The target is a DUF403 domain-containing protein from Streptomyces.

Target sequence: MGEDGYRLLGRHRQERGTALGALADLVCSTAREADRLHGKLRRHAAHVRDRLDDTLNPRVDPALIPACGLLTSTGHTTDLHAARFAQQMNQLTLVLESYQAAVRRTGV

Starting minibinder sequence: HFRRSDYEFAERLARLGEADPEAFAKILRRPGQFSPDFLRLVKRRLKPDSEGADIVDDVLDEYAA

Predicted complex (target, then binder):
Amino acid sequence: MGEDGYRLLGRHRQERGTALGALADLVCSTAREADRLHGKLRRHAAHVRDRLDDTLNPRVDPALIPACGLLTSTGHTTDLHAARFAQQMNQLTLVLESYQAAVRRTGV
Amino acid sequence: HFRRSDYEFAERLARLGEADPEAFAKILRRPGQFSPDFLRLVKRRLKPDSEGADIVDDVLDEYAA
């Protein structure tokens, strides 16, 4: 969304009790949660990267590599957060499409 | 089980259902987007017998068909 889109969104959020106000509030809250989940995903992805770096490090004793798997619960947790973020982005797309359609209908 | 962000989204979606039932209905009818349990959570945030609550019931009935 461009700079003009952010100004329009902020204006509509102030129109309490209107359809555009409600949709704008949905867009903003959904986007804020998407940013939070993106940060969580990045942190967990960094843990996976560190695990892989340890495996590639020639100074790490190969006997210390776990027999149960390289990534184990770290890999599963990262996949969980990736799914959560993807779902949030789908929600954001949905509410943003509805907001944009409503803006076009009102001519503002 | 729902996270706090799911409850917050349901609340805001219910407020949309009060302000614009048509837009609310269009959002809710996205196939596969919302589970029946989540739709019931949204309904609990709406006034009983409201147009929004009727819309949620209609969507839930469509899932059962």

Every structure and outcome described here is a computational prediction, and none has been measured.

## Step 1: Position 9

The binder gets arginine in place of Phe9, whose ring rests against the target's Leu26, Gln91 and Val95. The variant scores below the starting design, which remains the parent, the design that receives the next change. No reliable binding position emerges, probably because a charged side chain suits this largely nonpolar patch poorly.

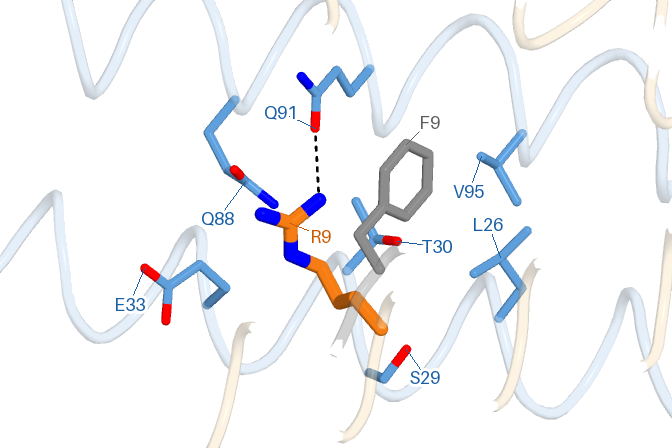
Arginine (orange) in place of Phe9 (gray), with target residues including Leu26, Gln91 and Val95 in blue. Each close-up shows one of several predicted models, with close polar atoms joined by dashes; the text goes by what most predictions agree on, which may be fewer bonds.

## Step 2: Position 4

Proline goes in place of Arg4, which has no lasting target contact. The design scores about level with the parent and is not kept. Proline makes no steady contact either, and binder Arg12 stops packing against target Asp25. The site opens the first helix, where proline is often tolerated.

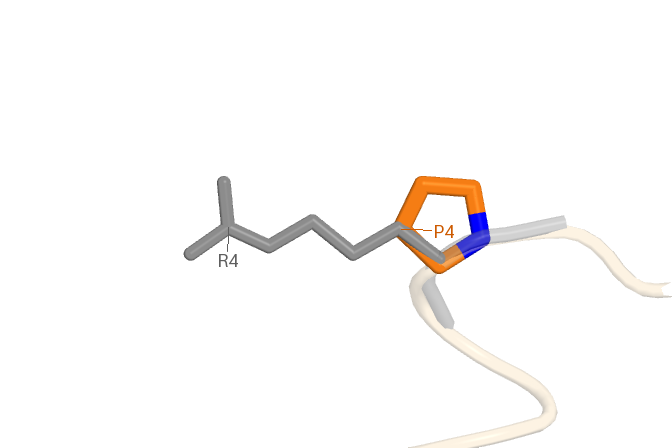
Proline in place of Arg4, with no target residue near enough to draw.

## Step 3: Positions 9, 12 and 16

The first helix takes tyrosine in place of Phe9, glutamine in place of Arg12 and lysine in place of Leu16. All three originals touch target Leu26, and Arg12 forms a salt bridge with target Asp25. This scores below the parent, with no dependable placement. Added polarity around Leu26 may be responsible.

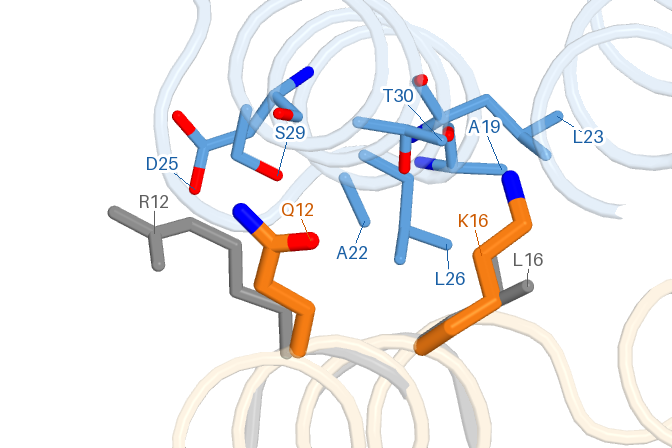
Glutamine in place of Arg12 and lysine in place of Leu16, overlaid on the parent's pose near target Leu23, Asp25 and Leu26.

## Step 4: Positions 16, 27 and 30

This step puts methionine in place of Leu16, glutamate in place of Ile27 and tyrosine in place of Arg30. Leu16 meets target Ala22, Leu23 and Leu26. Ile27, in the second helix, and Arg30, in the following loop, both contact target Leu94, and Arg30 pairs with target Glu97. The result scores below the parent, and its docking is uncertain. Both a charge beside Leu94 and removal of the ion pair could hurt.

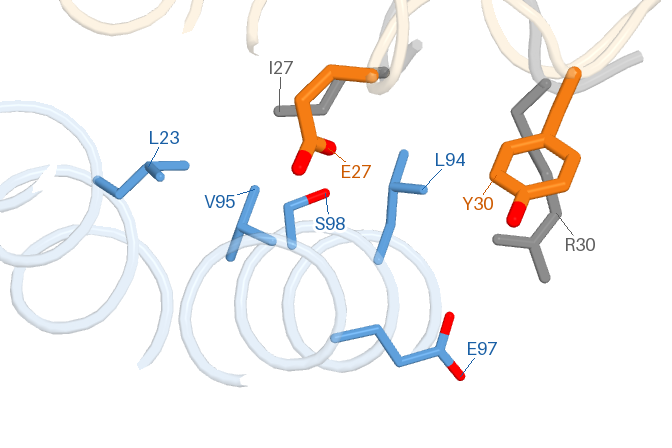
Tyrosine in place of Arg30 and glutamate in place of Ile27, overlaid on the parent's pose near target Leu94 and Glu97.

## Step 5: Positions 5, 13 and 19

The changes are lysine in place of Ser5, threonine in place of Leu13 and arginine in place of Ala19. Ser5 hydrogen-bonds to target Glu33, Leu13 grazes target Leu26, and Ala19 brushes the target around Thr18. The variant scores below the parent. It cannot be placed reliably, so contacts do not reveal which change matters.

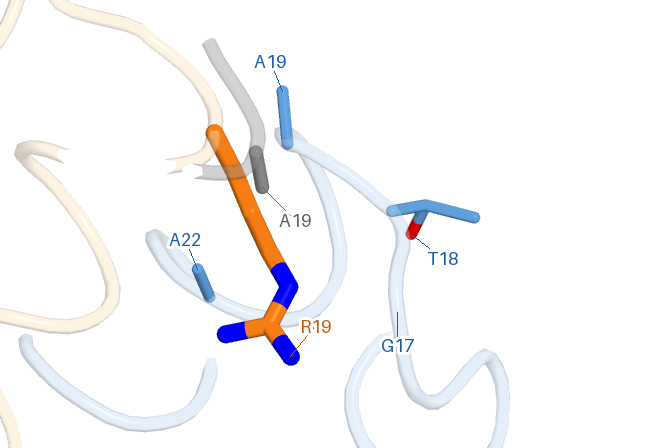
Arginine in place of binder Ala19, near target Gly17, Thr18, Ala19 and Ala22.

## Step 6: Positions 9 and 27

Tryptophan in place of Phe9 comes with glutamate in place of Ile27. The ring contacts target Leu26, Gln91 and Val95, and the isoleucine meets target Leu94 and Ser98. The pair scores below the parent and yields no trustworthy complex. Extra bulk, or charge against a nonpolar surface, may explain this.

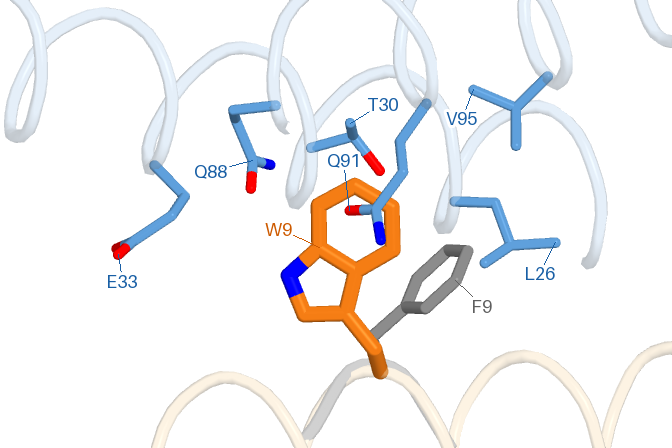
Tryptophan in place of Phe9, overlaid on the parent's pose near target Leu26, Gln91 and Val95.

## Step 7: Position 23

The second helix takes valine in place of Ala23, which has no consistent target contact. This scores above the parent and replaces it. Valine reaches target Leu23, and binder Ala19 settles against target Thr18, though binder Arg12 loses its salt bridge to target Asp25. A modestly larger nonpolar side chain plausibly fills a gap.

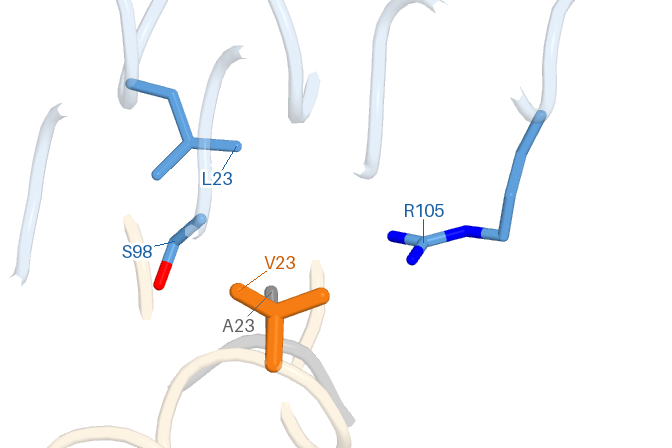
Valine in place of Ala23, near target Leu23, Ser98 and Arg105.

## Step 8: Positions 12, 19 and 23

The binder gets methionine in place of Arg12, serine in place of Ala19 and phenylalanine in place of Val23. On the target, the arginine touches Asp25, Leu26 and Ser29, the alanine Thr18, and the valine Leu23. The design scores far below the parent, with no credible placement. The ring may overfill valine's space, but its effect is not isolated.

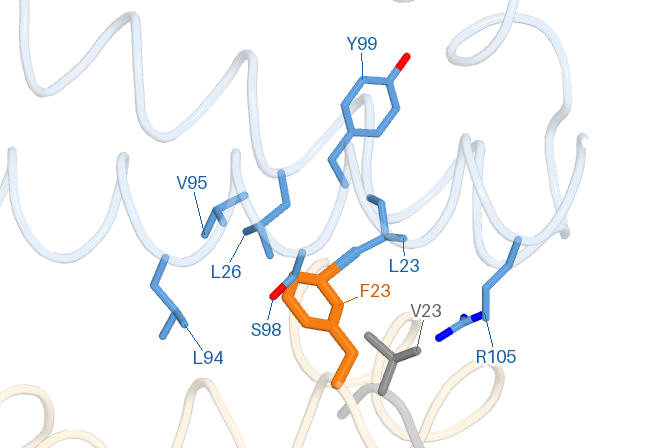
Phenylalanine in place of Val23, near target Leu23, Ser98 and Tyr99.

## Step 9: Positions 3, 12 and 16

Tyrosine goes in place of Arg3, lysine in place of Arg12 and phenylalanine in place of Leu16. Arg3 lies near the like-charged target Arg36 and Arg84, while the other two contact the target helix around Leu26. The combination scores below the parent and docks ambiguously. Crowding at position 16 might outweigh any relief from repulsion.

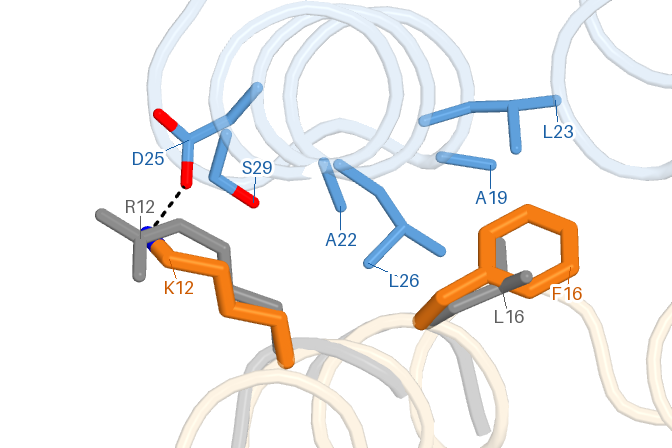
Phenylalanine in place of Leu16 and lysine in place of Arg12, near target Ala22, Asp25 and Leu26.

## Step 10: Positions 12 and 27

The changes are leucine in place of Arg12, which lies against target Asp25, Leu26 and Ser29, and methionine in place of Ile27, which meets target Leu94 and Ser98. Scoring far above the parent, this design becomes the new one.

Leu12 covers target Asp25 and Leu26, and Met27 reaches target Leu94 and Val95. Binder Glu8 gains a hydrogen bond to target Ser29 and a salt bridge to target Arg32, while binder Arg15 bonds to the backbone of target Arg16. Binder Val23 loses target Leu23. Better nonpolar fit may seat the first helix for these polar bonds, though neither change can claim the gain alone.

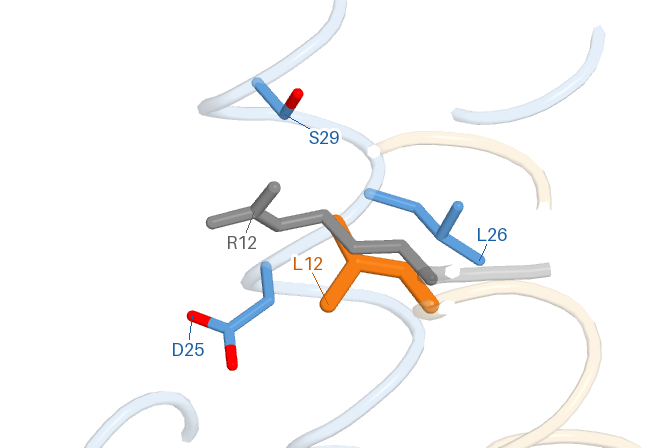
Leucine in place of Arg12, near target Asp25, Leu26 and Ser29.

## Step 11: Positions 12, 16 and 19

This step puts methionine in place of Leu12, glutamate in place of Leu16 and valine in place of Ala19. Together the originals cover target Thr18, Ala19, Ala22, Leu23, Asp25 and Leu26. The variant scores far below the parent and has no reliable position. A carboxylate amid the nonpolar neighbours of binder position 16 is one likely cause.

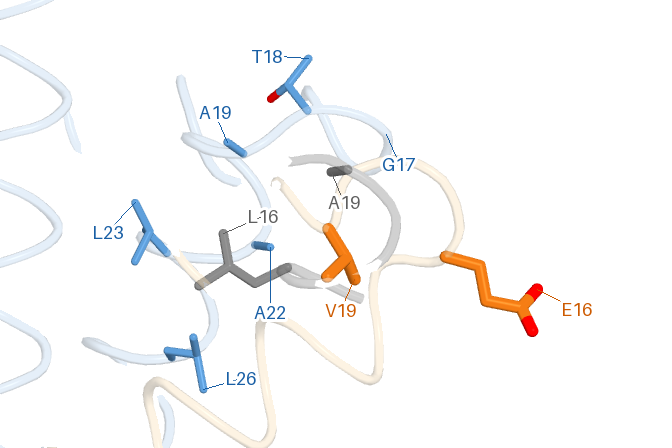
Glutamate in place of Leu16 and valine in place of binder Ala19, overlaid on the parent's pose near target Thr18, Ala22 and Leu23.

## Step 12: Positions 9, 33 and 54

The binder takes asparagine in place of Phe9, valine in place of Gln33 and arginine in place of Asp54. Phe9 still meets target Leu26, Gln91 and Val95, loop residue Gln33 touches target Leu94, and Asp54 in the fourth helix has no steady contact. The set scores above the parent and is carried forward.

Asn9 retains target Leu26 and hydrogen-bonds to target Ser29. Val33 rests against target Gln91 and Leu94, its backbone bonding to Gln87 and Gln91, while Arg54 stays unengaged. Binder Arg3, Leu13 and Met27 pick up target Glu33, Leu26 and Leu23, respectively. Binder Ser5 and Glu8 lose their hydrogen bonds, and Leu16 leaves target Ala22. The new bonds may compensate for the missing ring.

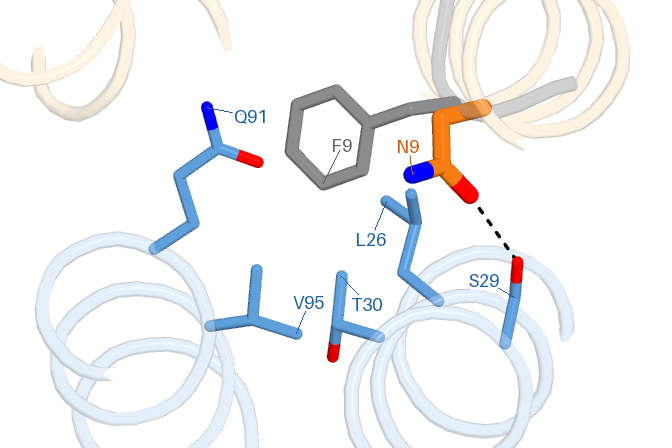
Asparagine in place of Phe9, near target Leu26, Ser29 and Gln91.

## Step 13: Positions 13, 16 and 27

Serine goes in place of Leu13, methionine in place of Leu16 and alanine in place of Met27. Their target partners include Leu26 for the first, Ala19 and Leu23 for the second, and Leu23, Leu94 and Val95 for the third. The result scores far below the parent, with doubtful docking. Shrinking two nonpolar side chains probably removes too much packing.

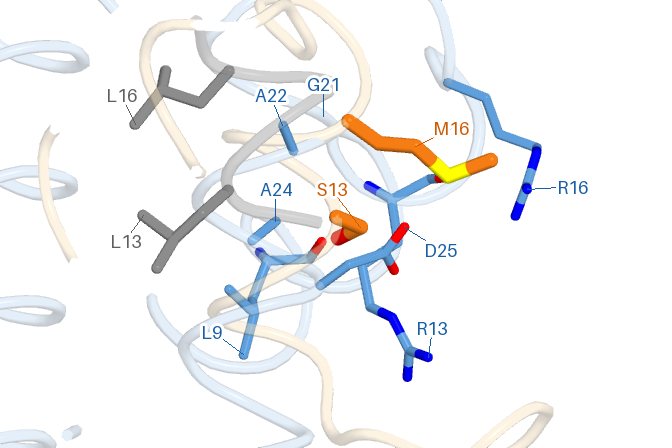
Methionine in place of Leu16 and serine in place of Leu13, overlaid on the parent's pose, with target Arg16, Ala22 and Asp25 among those drawn.

## Step 14: Positions 20 and 27

Isoleucine in place of Asp20 accompanies threonine in place of Met27. Asp20, in a loop, touches target Ala19, and Met27 spans target Leu23, Leu94, Val95 and Ser98. This pair scores far below the parent, and no convincing complex appears. Threonine may be too short and polar for that surface, though the loop change could also contribute.

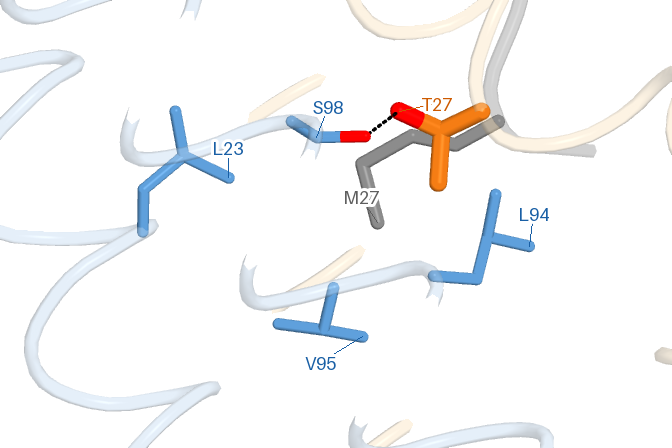
Threonine in place of Met27, near target Leu23, Leu94, Val95 and Ser98.

## Step 15: Positions 27 and 33

The changes are isoleucine in place of Met27 and methionine in place of Val33, both at sites touching target Leu94. The design scores about even with the parent, which stays. Ile27 contacts just target Leu94 and Ser98, while Met33 keeps the backbone bonds and adds target Asn90. Binder Arg30 loses its bridge to target Glu97. Gains and losses may cancel.

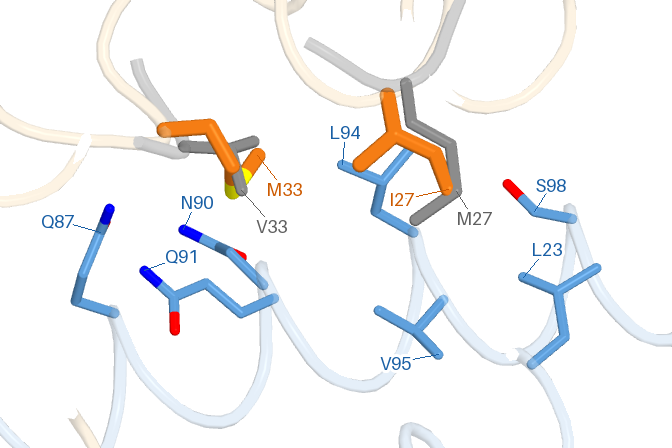
Methionine in place of Val33 and isoleucine in place of Met27, near target Asn90, Gln91 and Leu94.

## Step 16: Positions 8 and 15

The first helix takes aspartate in place of Glu8 and glutamine in place of Arg15. The originals form salt bridges with target Arg32 and Asp25, respectively. The variant scores much like the parent and is set aside. Asp8 holds no steady contact and Gln15 only grazes target Ala22, suggesting that these bridges contribute little.

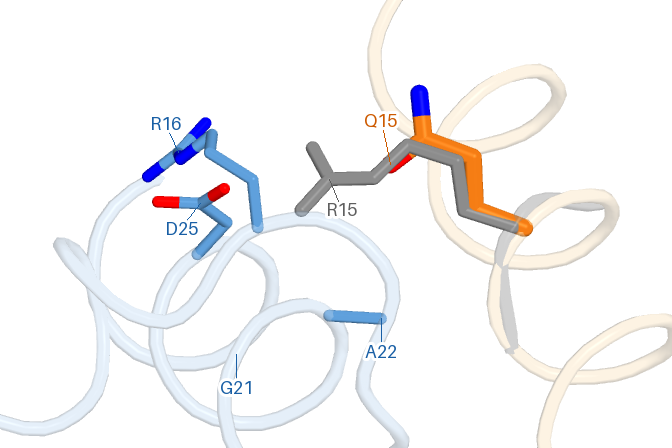
Glutamine in place of Arg15, near target Arg16, Ala22 and Asp25.

## Step 17: Position 13

The sole change is serine in place of Leu13, which leans on target Leu26. It scores below the parent. The binder adopts a different pose, with Ser13 hydrogen-bonded to target Gln91. Leucine's nonpolar bulk apparently helps maintain the parent's arrangement.

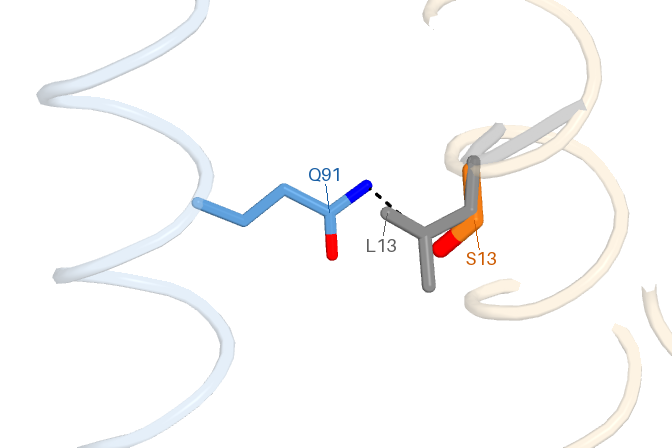
Serine in place of Leu13 near target Gln91, with the old binder overlaid on the new pose.

## Step 18: Positions 12 and 34

Alanine goes in place of Leu12, which contacts target Asp25 and Leu26, and glycine in place of Phe34, a loop residue against target Gln91 and Leu94. Together they score below the parent. Ala12 retains only Leu26, Gly34 has no lasting contact, and binder Met27 loses target Leu23 and Leu94. New polar bonds from binder Glu8, Glu11 and Pro31 seem unable to replace the lost packing.

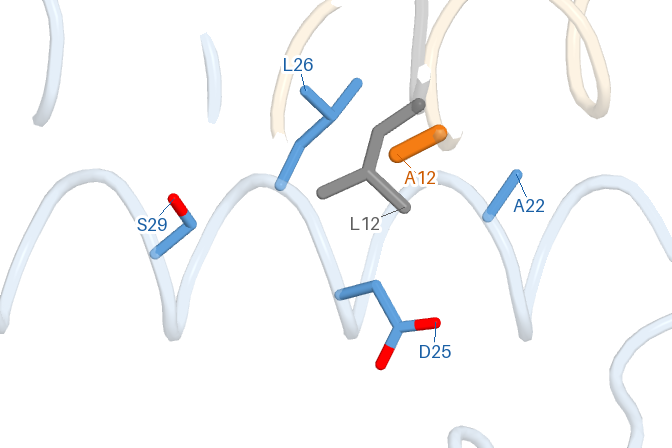
Alanine in place of Leu12, near target Asp25, Leu26 and Ser29.

## Step 19: Positions 8, 13 and 15

The binder gets arginine in place of Glu8, isoleucine in place of Leu13 and lysine in place of Arg15. The originals engage target Arg32, Leu26 and Asp25, respectively. The design scores on a par with the parent and is not adopted. Ile13 keeps target Leu26, while Arg8 and Lys15 merely brush the target. Again the salt bridges look dispensable.

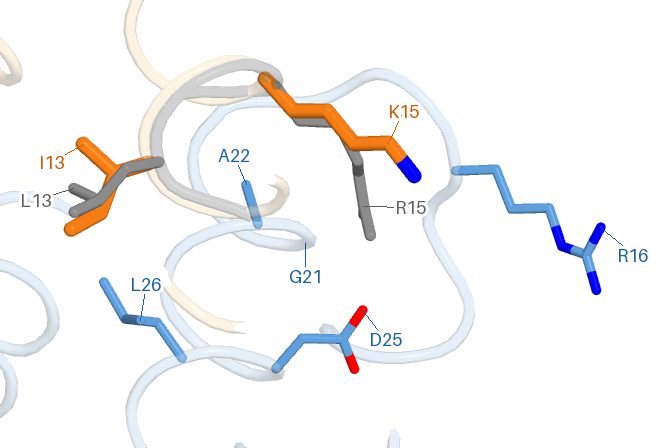
Lysine in place of Arg15 and isoleucine in place of Leu13, near target Arg16, Asp25 and Leu26.

## The resulting design

The best design comes from step 12 and scores far above the start, with a confidently predicted interface. It carries Asn9, Leu12, Val23, Met27, Val33 and Arg54.

Final sequence: HFRRSDYENAELLARLGEADPEVFAKMLRRPGVFSPDFLRLVKRRLKPDSEGARIVDDVLDEYAA

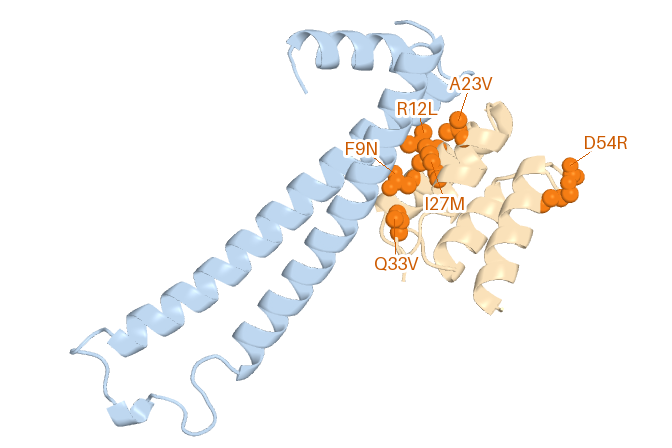
The final complex, with the target pale blue, the binder pale orange and side chains that differ from the start as orange spheres.

The predictions favor a binder that covers the target's Leu23, Leu26, Leu94 and Val95 with medium-sized nonpolar side chains. On the binder, that means leucine at 12 and 16, leucine or isoleucine at 13, and methionine at 27, where isoleucine also serves alongside Met33. Valine is favored over alanine at 23, although its direct contact does not persist. In the loop, Phe34 and a nonpolar residue at 33 cover target Gln91 and Leu94, while the backbone bonds to target Gln87 and Gln91.

Binder position 9 need not be aromatic: neutral asparagine, bonded to target Ser29, is accepted, whereas arginine is disfavored. Salt bridges from binder positions 8 and 15 appear optional. The predictions argue against serine at 13 and, on evidence from combined changes only, against charge at 16 or 27, aromatic rings at 16 or 23, and small residues at 12, 27 or 34.